The binder covered a largely nonpolar surface of the archaeal transcription elongation factor Spt5, made up of an exposed strand and neighboring loops. All structures and effects on binding described here were computed, and none has been tested experimentally.

Target sequence: MIHTIRVTSGQEKILSEILMKKARAEKLSVYSIIHVENVKGYLFVESDDENTLVKLIQKVKHVKGFLKQQVTVAEMEKLVKAEKQPALIIEQGDTVEMTSGPFKGERAKVLKIDDAKDEITVELIEVAVPIPVTVKNKTVKLFQKAGTGEDY

Starting binder sequence: SEIERLLEELAKRVDNKEAVERIRRIAERDGEAERILIYFLRKVLEYEGAVITELEVRVEDGKYLVTIKFSNGFEVTLPLPVN

The two are predicted to dock like this:
Amino acid sequence: MIHTIRVTSGQEKILSEILMKKARAEKLSVYSIIHVENVKGYLFVESDDENTLVKLIQKVKHVKGFLKQQVTVAEMEKLVKAEKQPALIIEQGDTVEMTSGPFKGERAKVLKIDDAKDEITVELIEVAVPIPVTVKNKTVKLFQKAGTGEDY
Amino acid sequence: SEIERLLEELAKRVDNKEAVERIRRIAERDGEAERILIYFLRKVLEYEGAVITELEVRVEDGKYLVTIKFSNGFEVTLPLPVN
Repeated sequence: MIHTIRVTSGQEKILSEILMKKARAEKLSVYSIIHVENVKGYLFVESDDENTLVKLIQKVKHVKGFLKQQVTVAEMEKLVKAEKQPALIIEQGDTVEMTSGPFKGERAKVLKIDDAKDEITVELIEVAVPIPVTVKNKTVKLFQKAGTGEDY
Repeated sequence: SEIERLLEELAKRVDNKEAVERIRRIAERDGEAERILIYFLRKVLEYEGAVITELEVRVEDGKYLVTIKFSNGFEVTLPLPVN
């Protein structure tokens, strides 16, 4: 079973190490402690039962308690996959999709970003002639992070 | 020519003869700019989601910047090299 424990935000990594050491020292049936970096203030603990969890977190500073509702393996996989998704921040070299205007639905490679003007310059890549255009940031969305097509 | 056809259509849709003429001269001087302008203007003029409200041509950092604004708030700028 996987349970969620509430912890002080910012202490997740340190507490995961402390709790794992405690579990080994006290021979508790704790199989994994999972920190999802984009989920602040929580750790996920795989153990045999609630009693094991209570013993694990007892007298540990910065642990605020645990949630009674269990986390399924499928839910845990979704959280881990969300963490490994490309960053939502659009960067030079990323591929974007145009979301409005005459180029809506076309894919483009990010050439330059101008945060001061809230503008982005992209090169339309699905056309015979590469065409640079500058549009407002709100008119594009991330399609693919740079380098994700070459996982080896 | 295809660029002349597109520029005539652009001139019907926006009252900025000076900007249209500047675009014509850019296309006459640079065949690559002409090909880019043909695609760009074709897409802009084919767009049925809004009407063109503004056309501007300016020079910035050694490039021509062709800006088109639409009635739905969309704006696009095409940078082209200065010859």

The binder's third helix lay across target P102, F103 and I131, while its third strand paired with the target strand around T134. The binder had 83 residues, so every higher number denotes a target residue. Each design was made from, and compared with, the best one so far, called the baseline.

The first design combined K63Y, T77S and L78F. K63 had no steady target contact, T77 formed a backbone hydrogen bond with target T134, and L78 grazed I131, P132 and V133. The computed verdict was detrimental. S77 kept the bond and F78 gained no real contact, while binder Y39 shifted from I131 to L124. Poorer strand packing may have contributed, but no substitution was isolated.

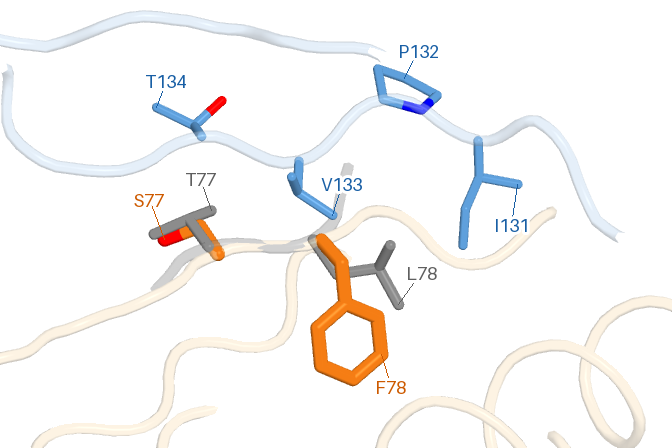
T77S and L78F near target I131, P132, V133 and T134, with old side chains in gray, new ones in orange and target residues in blue. The close-ups each come from a single predicted structure, whose polar contacts are dashed; the text goes by what most predictions agree on, which may be fewer bonds.

P79N replaced a proline in the third strand that rested on target P132. The predicted effect on binding was positive, and this design became the baseline. N79 still touched P132, but added hydrogen bonds to its backbone and to T134. Unlike proline, asparagine has a backbone NH, which probably extended the strand pairing.

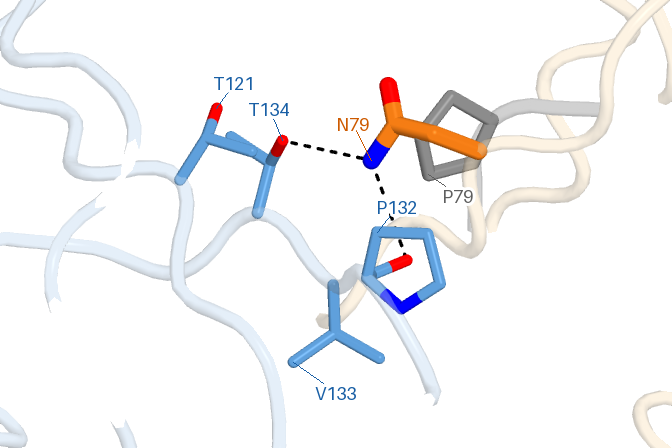
P79N beside target T121, P132, V133 and T134.

R35E, I36Y and F40Y altered the third helix, where R35 had contacted target V129, I36 both V129 and I131, and F40 both F103 and V133. The variant was expected to bind more weakly than the baseline. Y40 additionally reached L124 and I131, but E35 nearly lost V129, and binder Y39 lost its hydrogen bond to E106. The larger side chains may have displaced their neighbors.

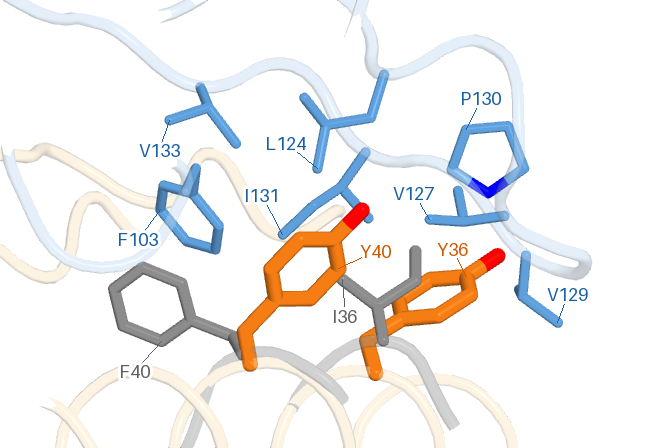
F40Y and I36Y with target F103, L124, V129, I131 and V133.

G31P changed a third-helix residue with no lasting target contact. Versus the baseline, the variant was modeled as an equally good binder and was not kept. P31 also stayed clear of the target, and the start of a helix often accommodates proline.

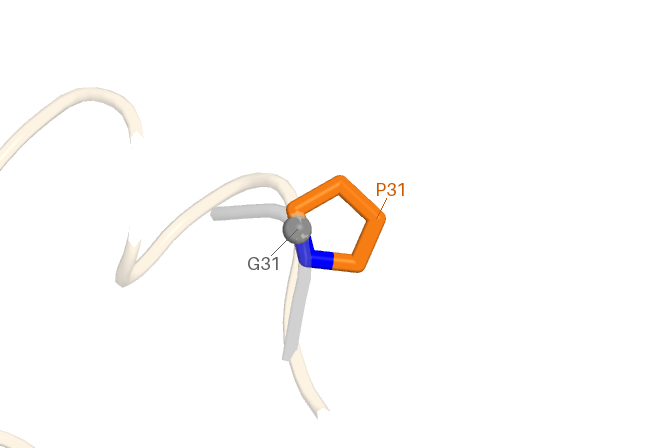
G31P, with no target residue close enough to draw.

The next design carried E32R, F70L and F74Y. E32 had no steady contact, F70 touched target P102, and F74 lay against S100, G101, P102 and T139. Engagement with the target was predicted to be enhanced, and all three were carried forward. R32 reached V129, while L70 and Y74 kept their predecessors' partners, although binder E75 now sat near the like-charged E119. The added contact or a better fit against the loop could explain the gain.

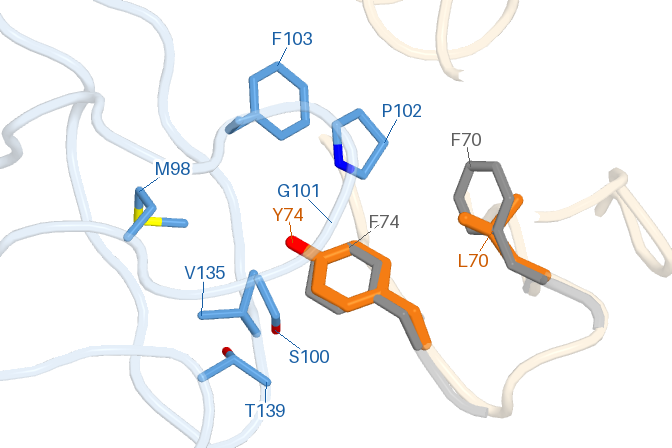
F74Y and F70L near target S100, G101, P102 and T139.

A33K and D61G, both at positions without steady contacts, were combined with N79P, which removed the asparagine bonded to target P132 and T134. In the model the combination was binding-neutral, and the baseline stood. P79 touched P132 but made none of those hydrogen bonds. The contacts did not explain the tie, which suggested that the benefit of N79 depended on context or was offset by the other substitutions.

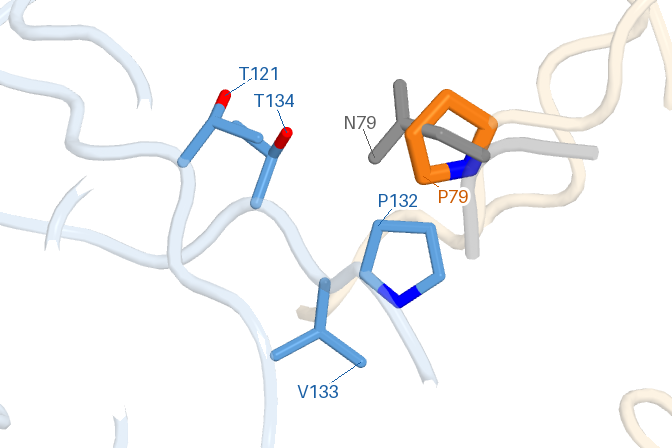
N79P beside target P132, V133 and T134.

E34R reversed a charge on the third helix, at a site making no stable target contact. The modeled verdict was inconsequential, and it was not retained. R34 found no partner either, presumably leaving its charge without influence on the interface.

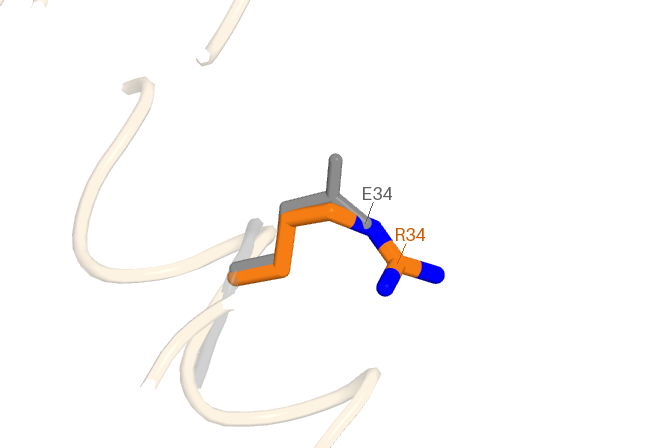
E34R, with no target residue in drawing range.

D61G was then examined alone, replacing a loop aspartate that did not engage the target. Its predicted effect was neutral, so the baseline was unchanged. G61 likewise made no contact, making it an unlikely source of compensation in the earlier combination.

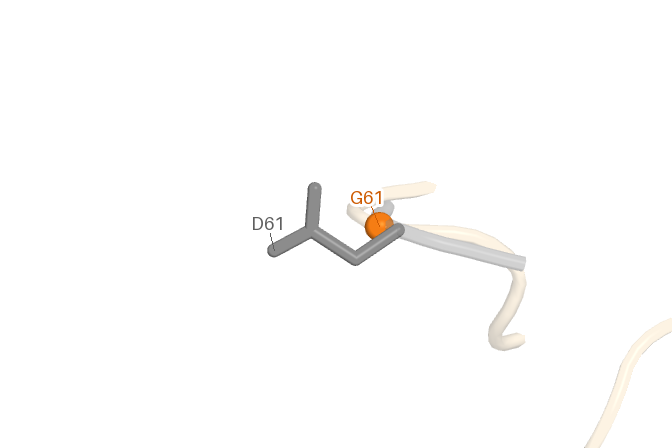
D61G, with no target residue near enough to show.

I36Q replaced a helix isoleucine that lay against target V129 and I131. The variant was expected to bind more strongly and became the new baseline. Q36 kept both contacts and added a hydrogen bond to the backbone of P130, while binder Y39 settled against E106. Glutamine apparently suited this site because its methylene groups covered nonpolar residues while its amide reached an exposed backbone group.

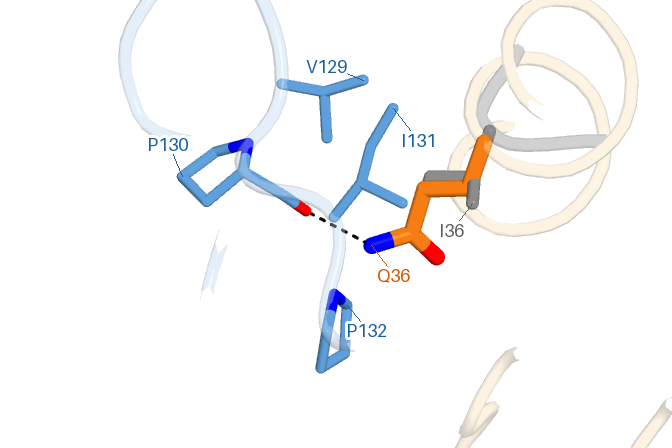
I36Q beside target V129, P130, I131 and P132.

Q36H, Y39R and N79D replaced three hydrogen-bonding residues. Q36 had bonded to target P130 and N79 to P132 and T134, while Y39 had bonded to E106 and touched F103, V127 and I131. Versus the baseline, this was predicted to be a far weaker binder. H36 retained only I131, R39 lost F103 and E106, and D79 kept its contact and backbone pairing with P132 but no other bond. These losses probably accumulated, though their individual weights were unknown.

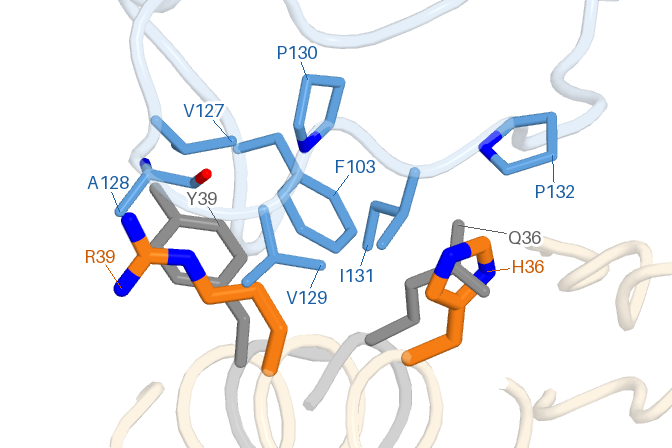
Y39R and Q36H with target F103, V127, V129, P130 and I131.

E28R changed a second-helix residue with no steady target contact. Engagement was computed to be preserved, and the substitution was set aside. R28 also made no contact, consistent with charge mattering little at this position.

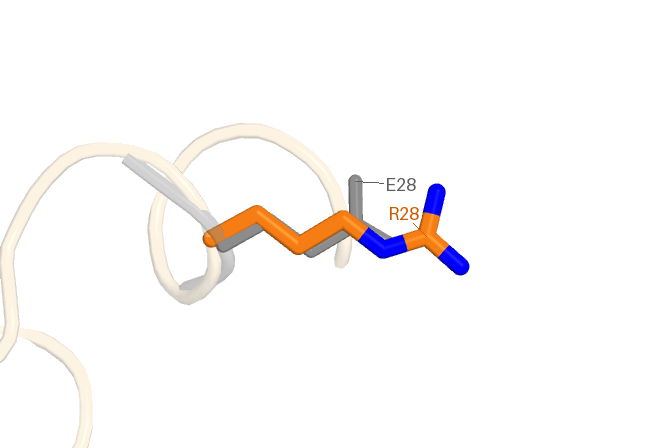
E28R, with no target residue close enough to include.

F40L, K43Q and N79G were introduced together. F40 had touched target F103 and V133, K43 had touched P102 and F103 and formed a salt bridge with E106, and N79 had bonded to P132 and T134. For this binder, the set was predicted to hinder binding. L40 and Q43 retained only F103, and G79 only its backbone bond to P132. Reduced nonpolar coverage and the lost polar interactions were all plausible causes.

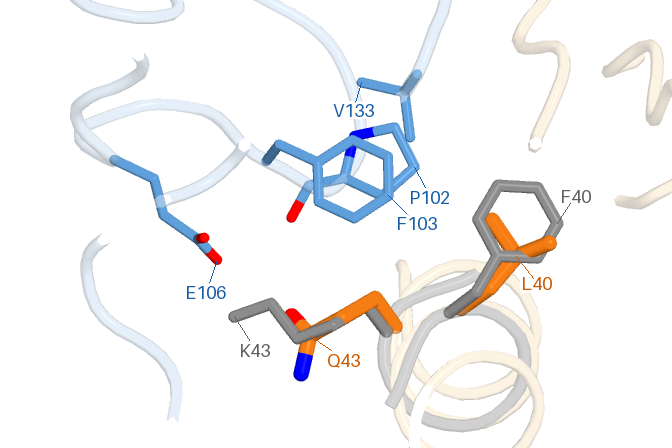
K43Q and F40L near target P102, F103, E106 and V133.

Another design combined R32Q, which replaced the arginine on target V129, with V44I and L70F, at two positions touching P102. The computed verdict was inconsequential, and none was adopted. Q32 only brushed P130, binder R35 took up V129, and I44 and F70 both contacted P102. Neither R32 nor L70 therefore seemed essential, which hinted at, but did not establish, a role for Y74 in the earlier gain.

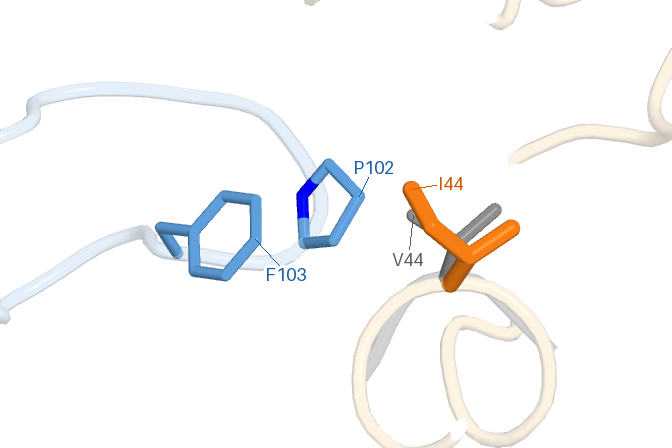
V44I beside target P102 and F103.

N72D placed a negative charge in a binder loop, at a residue lacking steady target contacts. The modeled effect on binding was neutral, and N72 was retained. D72 had no partner either, so the added charge probably had little to act on.

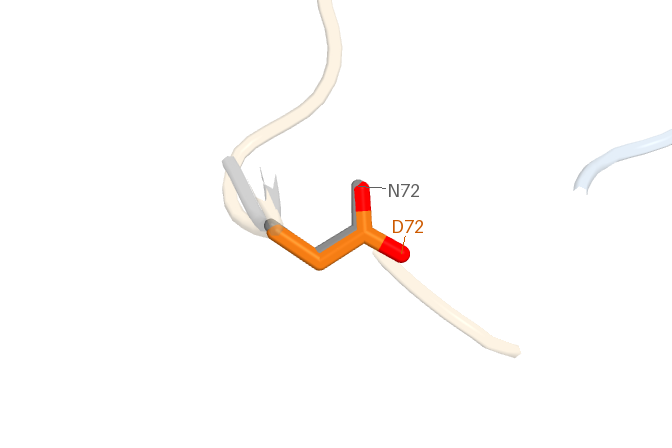
N72D, with no target residue within drawing distance.

Y47F removed the hydroxyl from a loop tyrosine that rested on target G101 and P102. The variant was expected to bind on par with the baseline, which stayed in place. F47 kept both contacts, suggesting that the ring did the work. Aromatic rings commonly lie well against glycine and proline.

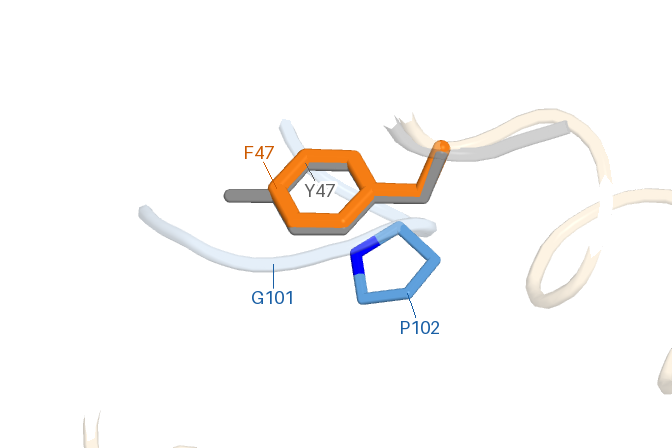
Y47F against target G101 and P102.

Q36N, F40Y and E75D formed the next design. Q36 had touched target V129 and I131 and bonded to P130, F40 had touched F103 and V133, and E75 had sat near E119. Versus the baseline, the variant was modeled as a much weaker binder. The shorter N36 bonded to the V129 backbone instead, Y40 again spread to L124 and I131, and D75 moved clear of E119. Binder Y39 lost its packing against F103, E106 and I131. Both designs containing Y40 had thus disturbed Y39, which suggested crowding, although both also changed position 36.

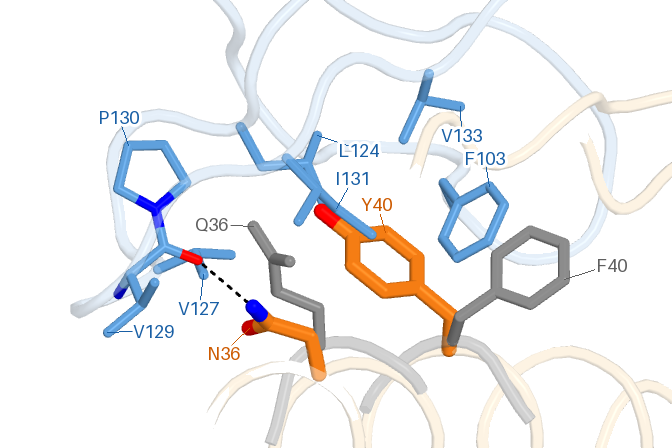
F40Y and Q36N with target F103, L124, V129, P130 and I131.

Y47R put a flexible, charged side chain in place of the ring on target G101 and P102. Engagement was predicted to be impaired. R47 touched the same residues, so the contacts alone did not explain the loss. Since phenylalanine had been tolerated, this uncharged patch probably favored a flat aromatic face.

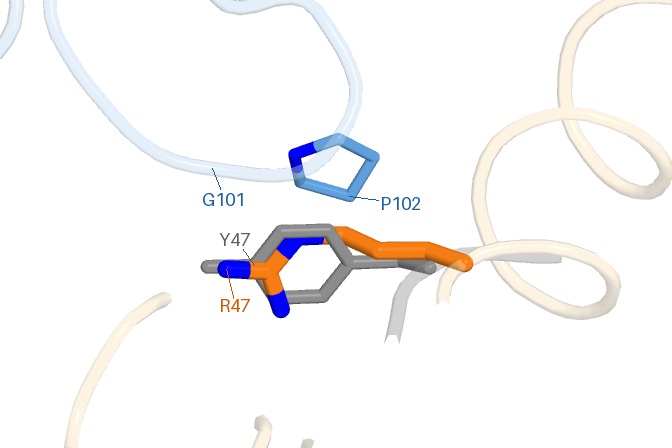
Y47R against target G101 and P102.

Y74I replaced the third-strand tyrosine that spanned target S100, G101, P102 and T139. The substitution was computed to hinder binding. I74 reached only S100 and G101, binder F40 and V76 both lost V133, and V76 also lost V135. The shorter, branched side chain apparently could not span the site and loosened the adjacent packing.

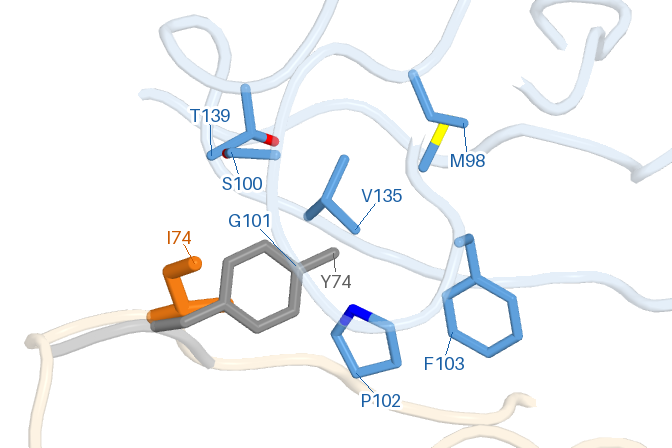
Y74I near target S100, G101, P102, V135 and T139.

Y39L, V44F and Y47T were applied together. Y39 had contacted target F103, V127 and I131 and bonded to E106, V44 had touched P102, and Y47 had covered G101 and P102. The predicted verdict was strongly detrimental. L39 touched only V129 and I131, and T47 scarcely reached P102. F44 gained F103, but binder K43 lost P102. Removing two aromatic rings probably cost more than the new one supplied, although crowding by F44 was also possible.

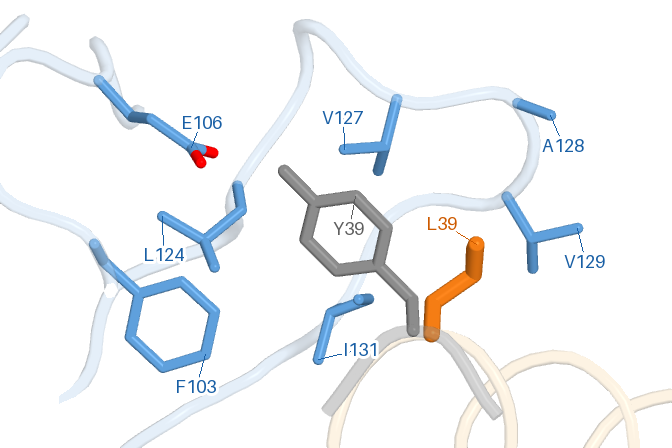
Y39L with target F103, E106, V127, V129 and I131.

The best design overall carried E32R, I36Q, F70L, F74Y and P79N. It was predicted to bind far better than the starting design, with a confidently modeled interface.

Final binder sequence: SEIERLLEELAKRVDNKEAVERIRRIAERDGRAERQLIYFLRKVLEYEGAVITELEVRVEDGKYLVTIKLSNGYEVTLNLPVN

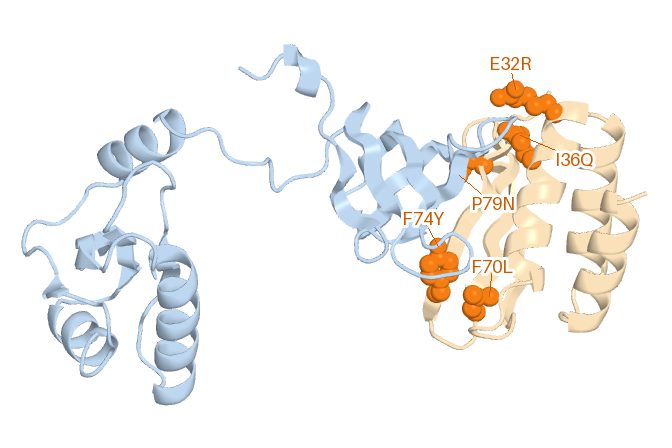
The final complex, with the target in pale blue, the binder in pale orange and side chains that differ from the start as orange spheres.

Overall, the predictions favored aromatic cover of the target's S100–F103 loop, with tyrosine or phenylalanine at binder position 47 and a large ring such as tyrosine at 74. On the helix, they favored glutamine at 36, which combined nonpolar contact with a bond to the P130 backbone. They also supported keeping Y39, F40 and K43 around target F103, with Y39 and K43 engaging E106, although these were only changed in combinations. Along the strand, the preferred design placed V76 on the nonpolar patch and paired binder positions 77 and 79 with the target backbone, with asparagine favored at 79 on mixed evidence.

The models argued against arginine at 47, isoleucine at 74 and, less certainly, tyrosine at 40 or combinations that stripped several polar bonds. Substitutions at the noncontacting positions 28, 31, 34, 61 and 72 offered no predicted gain.